The starting design was a 66-residue helical minibinder that lay with its second and third helices against a cupin type-2 domain-containing protein.

Target sequence: MKVFRLDDLDAERAANDGAYLRFLRERNMSAGLYALPAGGTDPQGPHAQDEIYLVVSGRASITVGEETTHVARGSVVYVPANTPHRFHHITEDLRVLVVFSPPEG

Starting binder sequence: ETLREYLERLLRENAHGDPRALYRQLMQVAYELGQAKERGEISRAQDERAMILVYEAMDRAMARMQ

The two are predicted to dock like this:
């Protein structure tokens, strides 16, 4: 059993001066914590993996392919593999739990 | 031709076409960059810099859709 606390993960991410911290990598999945400041830019491109996002805190819009929606704390978003996607119009600092399947490379 | 020059040419060549079709063409560019990254032909940092430009072009195409 592996147990993580989001506050500890966010502190570790920030200590490494990174937007993203991968904290789990297993045979069939990986997971990370992604942080984007209010007014910031999300430069991510398509990934080879399917993804789920859980918005831990913050407010923004997300575009996945041709579809756009608002997200806030508690939003869960599925992003299919190889699909362009980004957070934008970030009005409150974002913290997003990300799960990939298969694992990140 | 640089990626910025290519994207500006693509926007210019499609100025009178369907902006949704242009947006889908830009999604294909994003897909190809992602594949190049997966093959190790470009780095994650190179992909991120390229995607900023691609998203700028996508925003311009979306503005035409109203």
């Amino acid at each position: 059993m592996k147990v993580f606390r989001l506050d500890d993960l966010d502190a570790e991410r920030a200590a490494n001066d990174g937007a993203y911290l991968r904290f789990l990598r297993e045979r069939n999945m990986s997971a990370g914590l992604y942080a984007l400041p209010a007014g910031g830019t999300d430069p991510q491109g398509p990934h080879a993996q399917d993804e789920i996002y859980l918005v831990v805190s913050g407010r923004a819009s997300i575009t996945v392919g041709e579809e756009t929606t608002h997200v806030a704390r508690g939003s869960v978003v599925y992003v299919p593999a190889n699909t362009p996607h980004r957070f934008h119009h970030i009005t409150e600092d974002l913290r997003v739990l990300v799960v990939f399947s298969p694992p990140e490379g | 031709e640089t990626l910025r020059e290519y994207l500006e040419r693509l926007l210019r060549e499609n100025a009178h076409g369907d902006p949704r079709a242009l947006y889908r063409q830009l999604m294909q560019v994003a897909y190809e960059l992602g594949q190049a990254k997966e093959r190790g032909e470009i780095s994650r940092a190179q992909d991120e810099r390229a995607m900023i430009l691609v998203y700028e072009a996508m925003d311009r195409a979306m503005a035409r859709m109203q």

All structures and binding effects described here were predicted computationally, and none was measured.

On binder helix 2, Arg20 and Arg24 formed salt bridges with target Glu66, and Tyr23 hydrogen-bonded to the backbone of target Gly65. Met27, Ala30, Tyr31 and Glu38 covered a target surface comprising Pro46, Ala48, Gly65, Asn82 and Pro84. On helix 3, Glu48, Met51 and Ile52 lined the target loop around Pro43 and Gly45, while Tyr55 and Asp59 met target Arg86. Each candidate was made from the best design so far, termed the parent sequence.

## Candidate 1: D59A

D59A was strongly disfavored by the calculation. Binder Asp59 had formed a salt bridge with target Arg86, and with alanine there the binder could not be placed reliably. Loss of the charge pair was the likely cause.

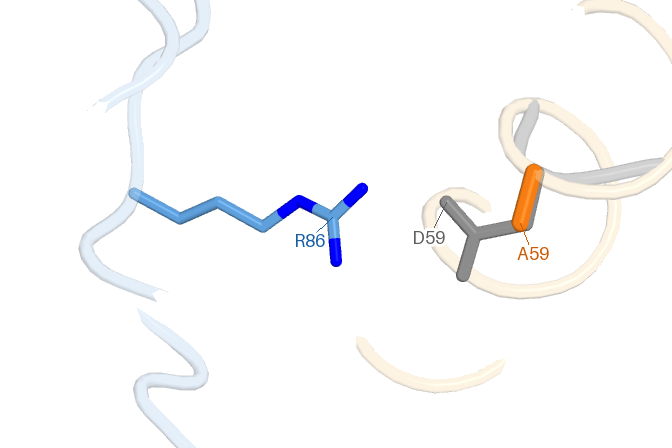
D59A overlaid on the parent pose near target Arg86, with the old side chain gray, the new one orange and target residues blue. Each close-up shows one of several predicted models, with close polar atoms joined by dashes; the description keeps to bonds found in a majority of the models.

## Candidate 2: Y23H and Y31H

Predicted affinity fell sharply with Y23H and Y31H. Binder Tyr23 had engaged target Gly65 and Glu66, and Tyr31 had rested against target Asn82. No dependable complex emerged. The smaller, more polar histidines may have covered these sites poorly, although their effects were not separated.

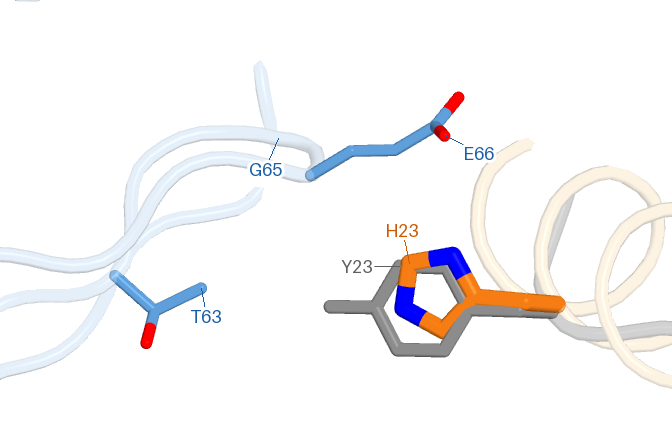
Y23H overlaid on the parent pose near target Thr63, Gly65 and Glu66.

## Candidate 3: M62R

M62R was predicted to strengthen binding. Binder Met62 had made no persistent contact, whereas arginine reached the fringes of target Thr63, Glu66 and Thr68. These contacts were light, but a positive charge near Glu66 plausibly helped. M62R entered the parent sequence.

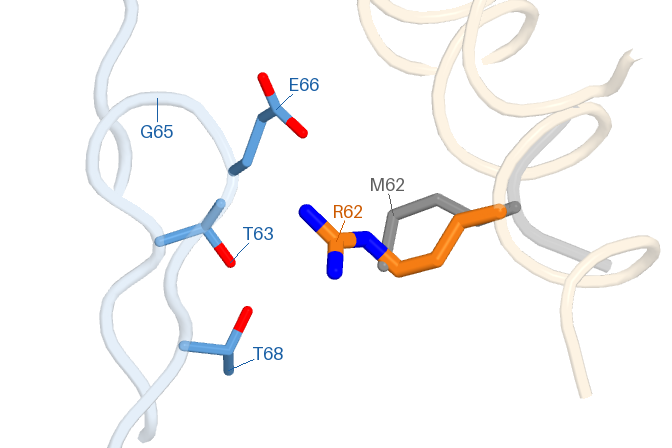
M62R with target Thr63, Gly65, Glu66 and Thr68.

## Candidate 4: A30R and Y55H

With A30R and Y55H, predicted binding was much weaker. Binder Ala30 had sat against target Pro46 and Pro84, while Tyr55 had hydrogen-bonded to the target backbone at Gln44 and His85. The candidate's placement was uncertain. Arginine may have crowded the prolines, or histidine may have been too short to preserve the hydrogen bonds.

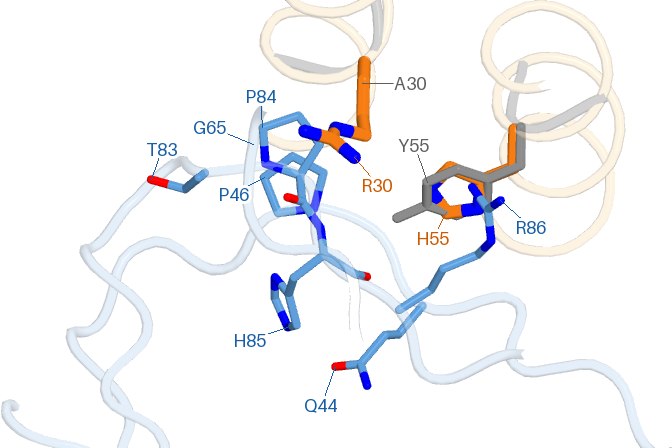
Y55H and A30R overlaid on the parent pose near target Gln44, Pro46, Pro84 and His85.

## Candidate 5: M51L

M51L greatly lowered predicted affinity. Binder Met51 had lain against target Gly45, and leucine gave no well-defined binding mode. Because glycine leaves the backbone exposed, a flexible, unbranched side chain may have fitted there better than a branched one of similar hydrophobicity.

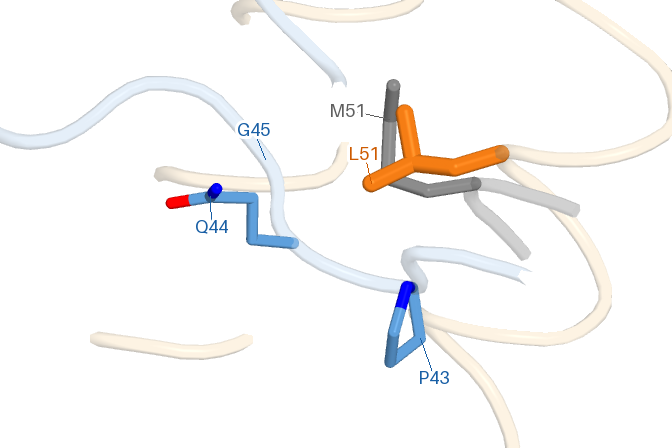
M51L with target Pro43, Gln44 and Gly45.

## Candidate 6: K37S and E38V

The calculation strongly disfavored K37S with E38V. Binder Lys37 had grazed target Pro46 and His47, and Glu38 had contacted target Ala48. These modest contacts did not readily explain why a reliable complex was lost, though both replacements are poorer helix formers.

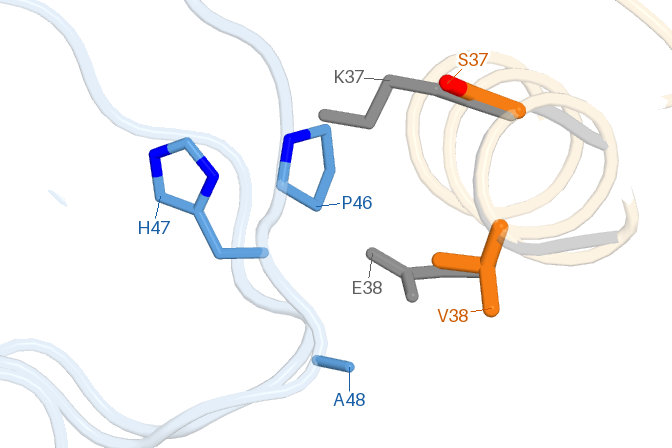
E38V and K37S overlaid on the parent pose near target Pro46, His47 and Ala48.

## Candidate 7: I52V and R62Q

Predicted binding was weaker with I52V and R62Q. The shorter Val52 kept only marginal contact with target Pro43, and the neutral Gln62 brushed target Thr68 but no longer Thr63 or Glu66. Binder Met27 also lost contact with Glu66. Either looser packing or the missing charge could have been responsible.

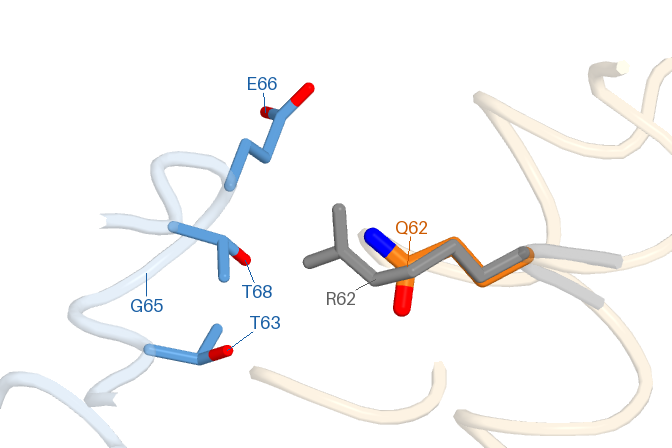
R62Q with target Thr63, Gly65, Glu66 and Thr68.

## Candidate 8: R24Y and D47Y

R24Y and D47Y were predicted to weaken binding greatly. Binder Arg24 had paired with target Glu66, whereas Asp47 had only skimmed target Gly45. The binder no longer settled into a credible position. Removal of the salt bridge was a plausible cause, but was not tested alone.

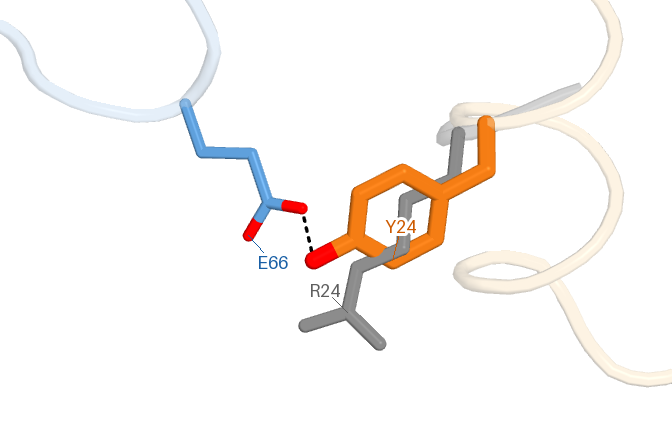
R24Y with target Glu66.

## Candidate 9: G34S and Y55W

Predicted affinity rose with G34S and Y55W. Binder Ser34 rested against target Pro46, which glycine had scarcely reached. Trp55 kept the hydrogen bond to the target Gln44 backbone, lost that to His85, and spread across Thr63, Pro84, His85 and Arg86.

Elsewhere, binder Tyr23 gained packing against target Gly65, while binder Met27, Gln35 and Glu38 lost packing or hydrogen bonding with target Glu66, Asn82 and Ala48, respectively. Fuller coverage by the indole, the serine or both apparently outweighed these losses. Both mutations were carried forward.

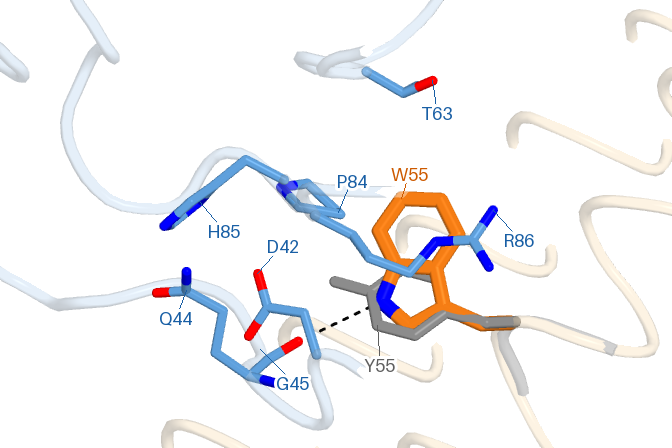
Y55W with target Gln44, Thr63, Pro84, His85 and Arg86.

## Candidate 10: M51V and W55Y

M51V with W55Y was heavily disfavored. Binder Met51 had covered target Gln44 and Gly45, next to the broad Trp55 contact, and the candidate had no trustworthy placement. Since tyrosine had supported a complex earlier, the short, branched valine was the stronger suspect, although losing the indole may have contributed.

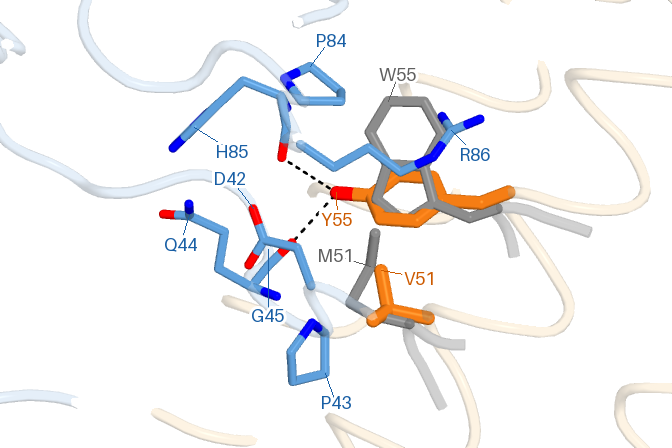
W55Y and M51V with target Gln44, Gly45, Pro84, His85 and Arg86.

## Candidate 11: D59E

Predicted affinity fell with D59E. Glutamate preserved the salt bridge to target Arg86, and binder Ser34 gained a hydrogen bond to the target Pro46 backbone, so the contacts did not explain the decline. The shorter aspartate may have held the charge in a better position.

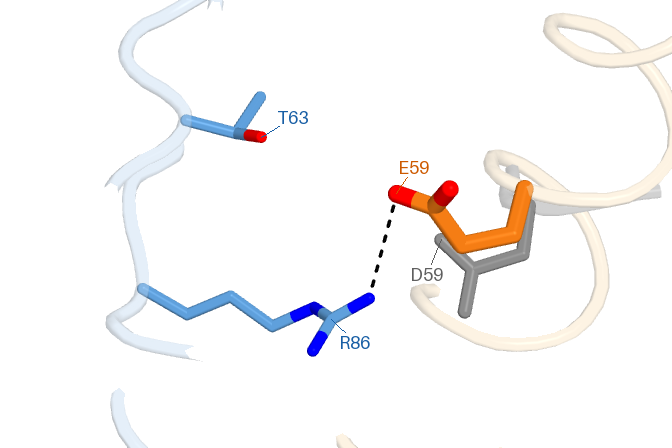
D59E with target Thr63 and Arg86.

## Candidate 12: Y23H and S34L

Y23H and S34L made predicted binding far weaker. Binder Tyr23 had bonded to the target Gly65 backbone, and Ser34 had fitted against target Pro46. No clear arrangement was obtained. Histidine may have lacked the reach of tyrosine, or leucine may have been too bulky beside the proline.

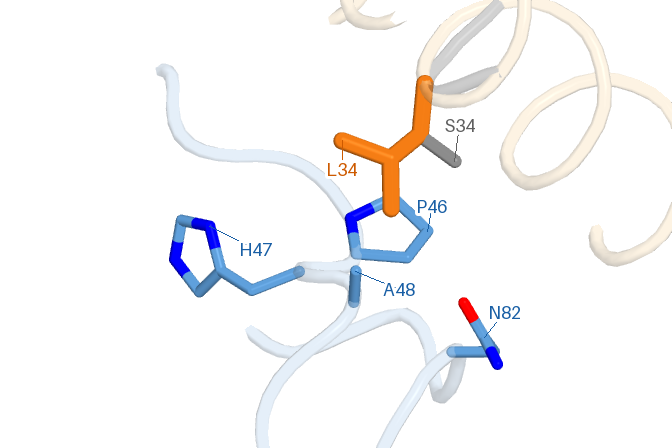
S34L overlaid on the parent pose near target Pro46, His47, Ala48 and Asn82.

## Candidate 13: R24H and M58Q

Predicted affinity dropped steeply with R24H and M58Q. Binder Arg24 had formed a salt bridge with target Glu66, and Met58 had lightly contacted target Pro84. As with the earlier Arg24 replacement, the complex became uncertain. This suggested a need for the positive charge, although a second mutation was present both times.

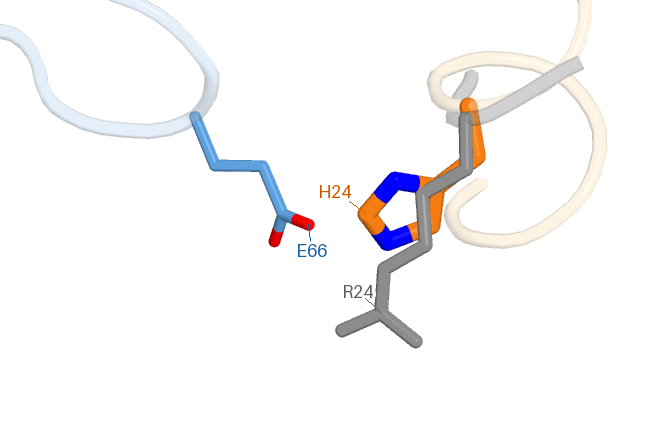
R24H with target Glu66.

## Candidate 14: E38R

E38R left predicted binding essentially unchanged. Arginine lay more fully against target Ala48 than glutamate had, but this peripheral site seemed indifferent to the sign of the charge. The parent sequence was retained.

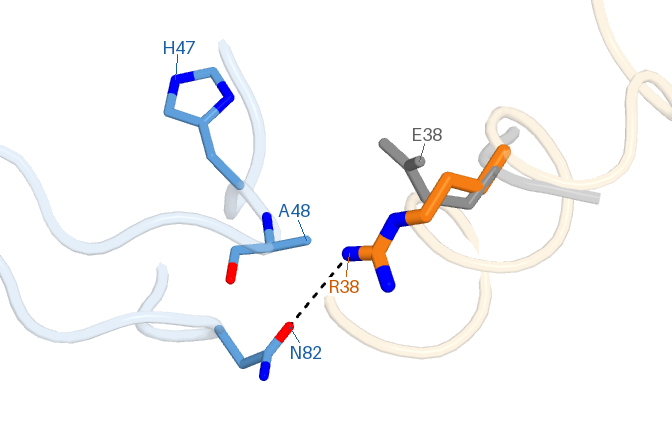
E38R with target His47, Ala48 and Asn82.

## Candidate 15: A30W and E48M

A30W with E48M was strongly disfavored by the calculation. Binder Ala30 had nestled against target Pro46 and Pro84, and Glu48 against target Pro43. The candidate could not be positioned with confidence. As with A30R, a large side chain may have lacked room, but an effect of E48M could not be excluded.

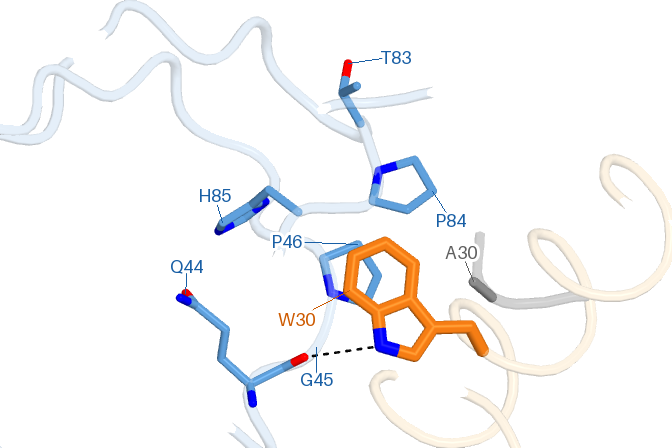
A30W with target Gly45, Pro46, Thr83 and Pro84.

## Candidate 16: E48F and W55L

Predicted binding was much weaker with E48F and W55L. Binder Glu48 had contacted target Pro43, and Trp55 had bridged from target Gln44 to Arg86. No reliable complex remained. Leucine offers neither the hydrogen-bond donor nor the flat surface of an indole, which probably mattered, though phenylalanine may also have fitted poorly.

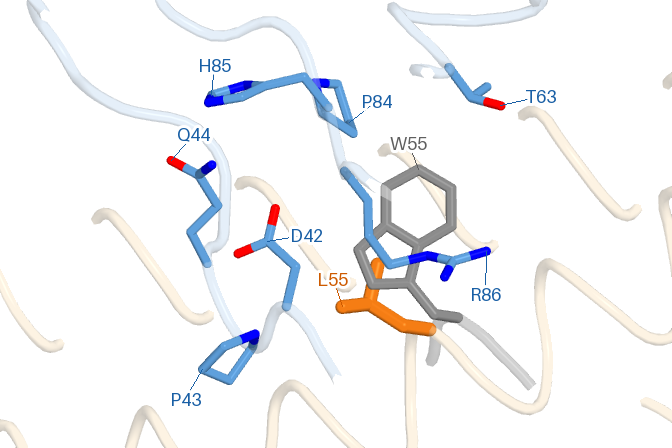
W55L with target Gln44, Thr63, Pro84, His85 and Arg86.

## Candidate 17: Y31V and D47F

Y31V with D47F was favored by the calculation. Binder Val31 kept the contact with target Asn82 and added Pro46, while Phe47 covered target Gly45, where aspartate had made no lasting contact. Binder Ser34 gained a hydrogen bond to the Pro46 backbone, and Met51 also reached that proline. Together, the nonpolar replacements appeared to seat this target loop more closely, and both joined the parent sequence.

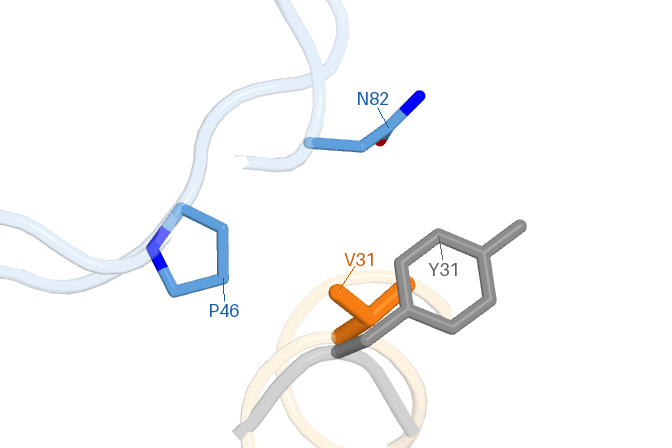
Y31V with target Pro46 and Asn82.

## Candidate 18: M27Y and M51Q

M27Y and M51Q caused a large fall in predicted affinity. Binder Met27 had spanned target Gly65 and Pro84, and Met51 had followed target Gln44, Gly45 and Pro46. The binding mode became ill-defined, perhaps because tyrosine was too bulky or glutamine too polar for these close contacts.

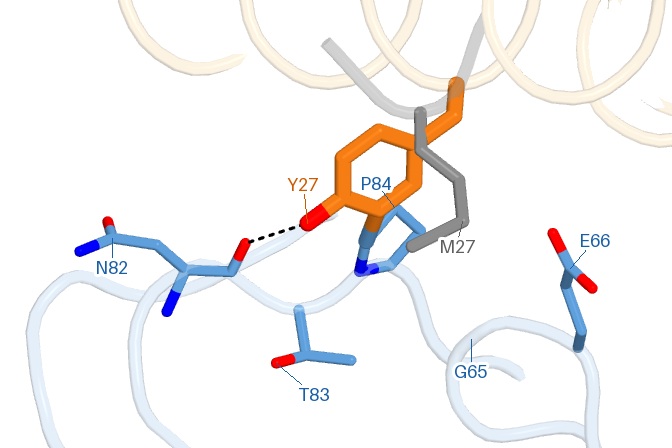
M27Y with target Gly65, Glu66, Asn82 and Pro84.

## Final design

The best design was candidate 17, which carried Y31V, G34S, D47F, Y55W and M62R. Its interface was modelled with confidence, and its predicted binding was far stronger than that of the starting design.

Final binder sequence: ETLREYLERLLRENAHGDPRALYRQLMQVAVELSQAKERGEISRAQFERAMILVWEAMDRARARMQ

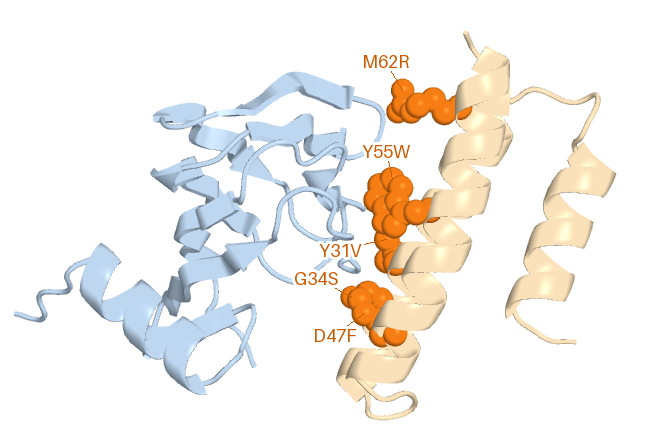
The final complex, with the target pale blue, the binder pale orange and side chains that differ from the start as orange spheres.

The predictions favored close, largely nonpolar coverage of the target's Pro43 to Pro46 loop and Pro84. The binder supplied this through flexible methionines at 27 and 51, compact residues at 30, 31 and 34, Phe47, the side chain of Glu48, and a large hydrogen-bonding aromatic at 55. Complementary polar groups were favored alongside: binder Asp59 paired with target Arg86, Arg20 and Arg24 paired with target Glu66, and Tyr23 and Arg62 bonded to the target backbone at Gly65 and Glu66, respectively.

Single mutations argued against removing or lengthening the acidic side chain at binder position 59, and against leucine at 51. Paired mutations argued, less conclusively, against bulky residues at 27, 30 or 34, histidine or leucine at 55, and replacement of Tyr23, Arg24 or Glu48.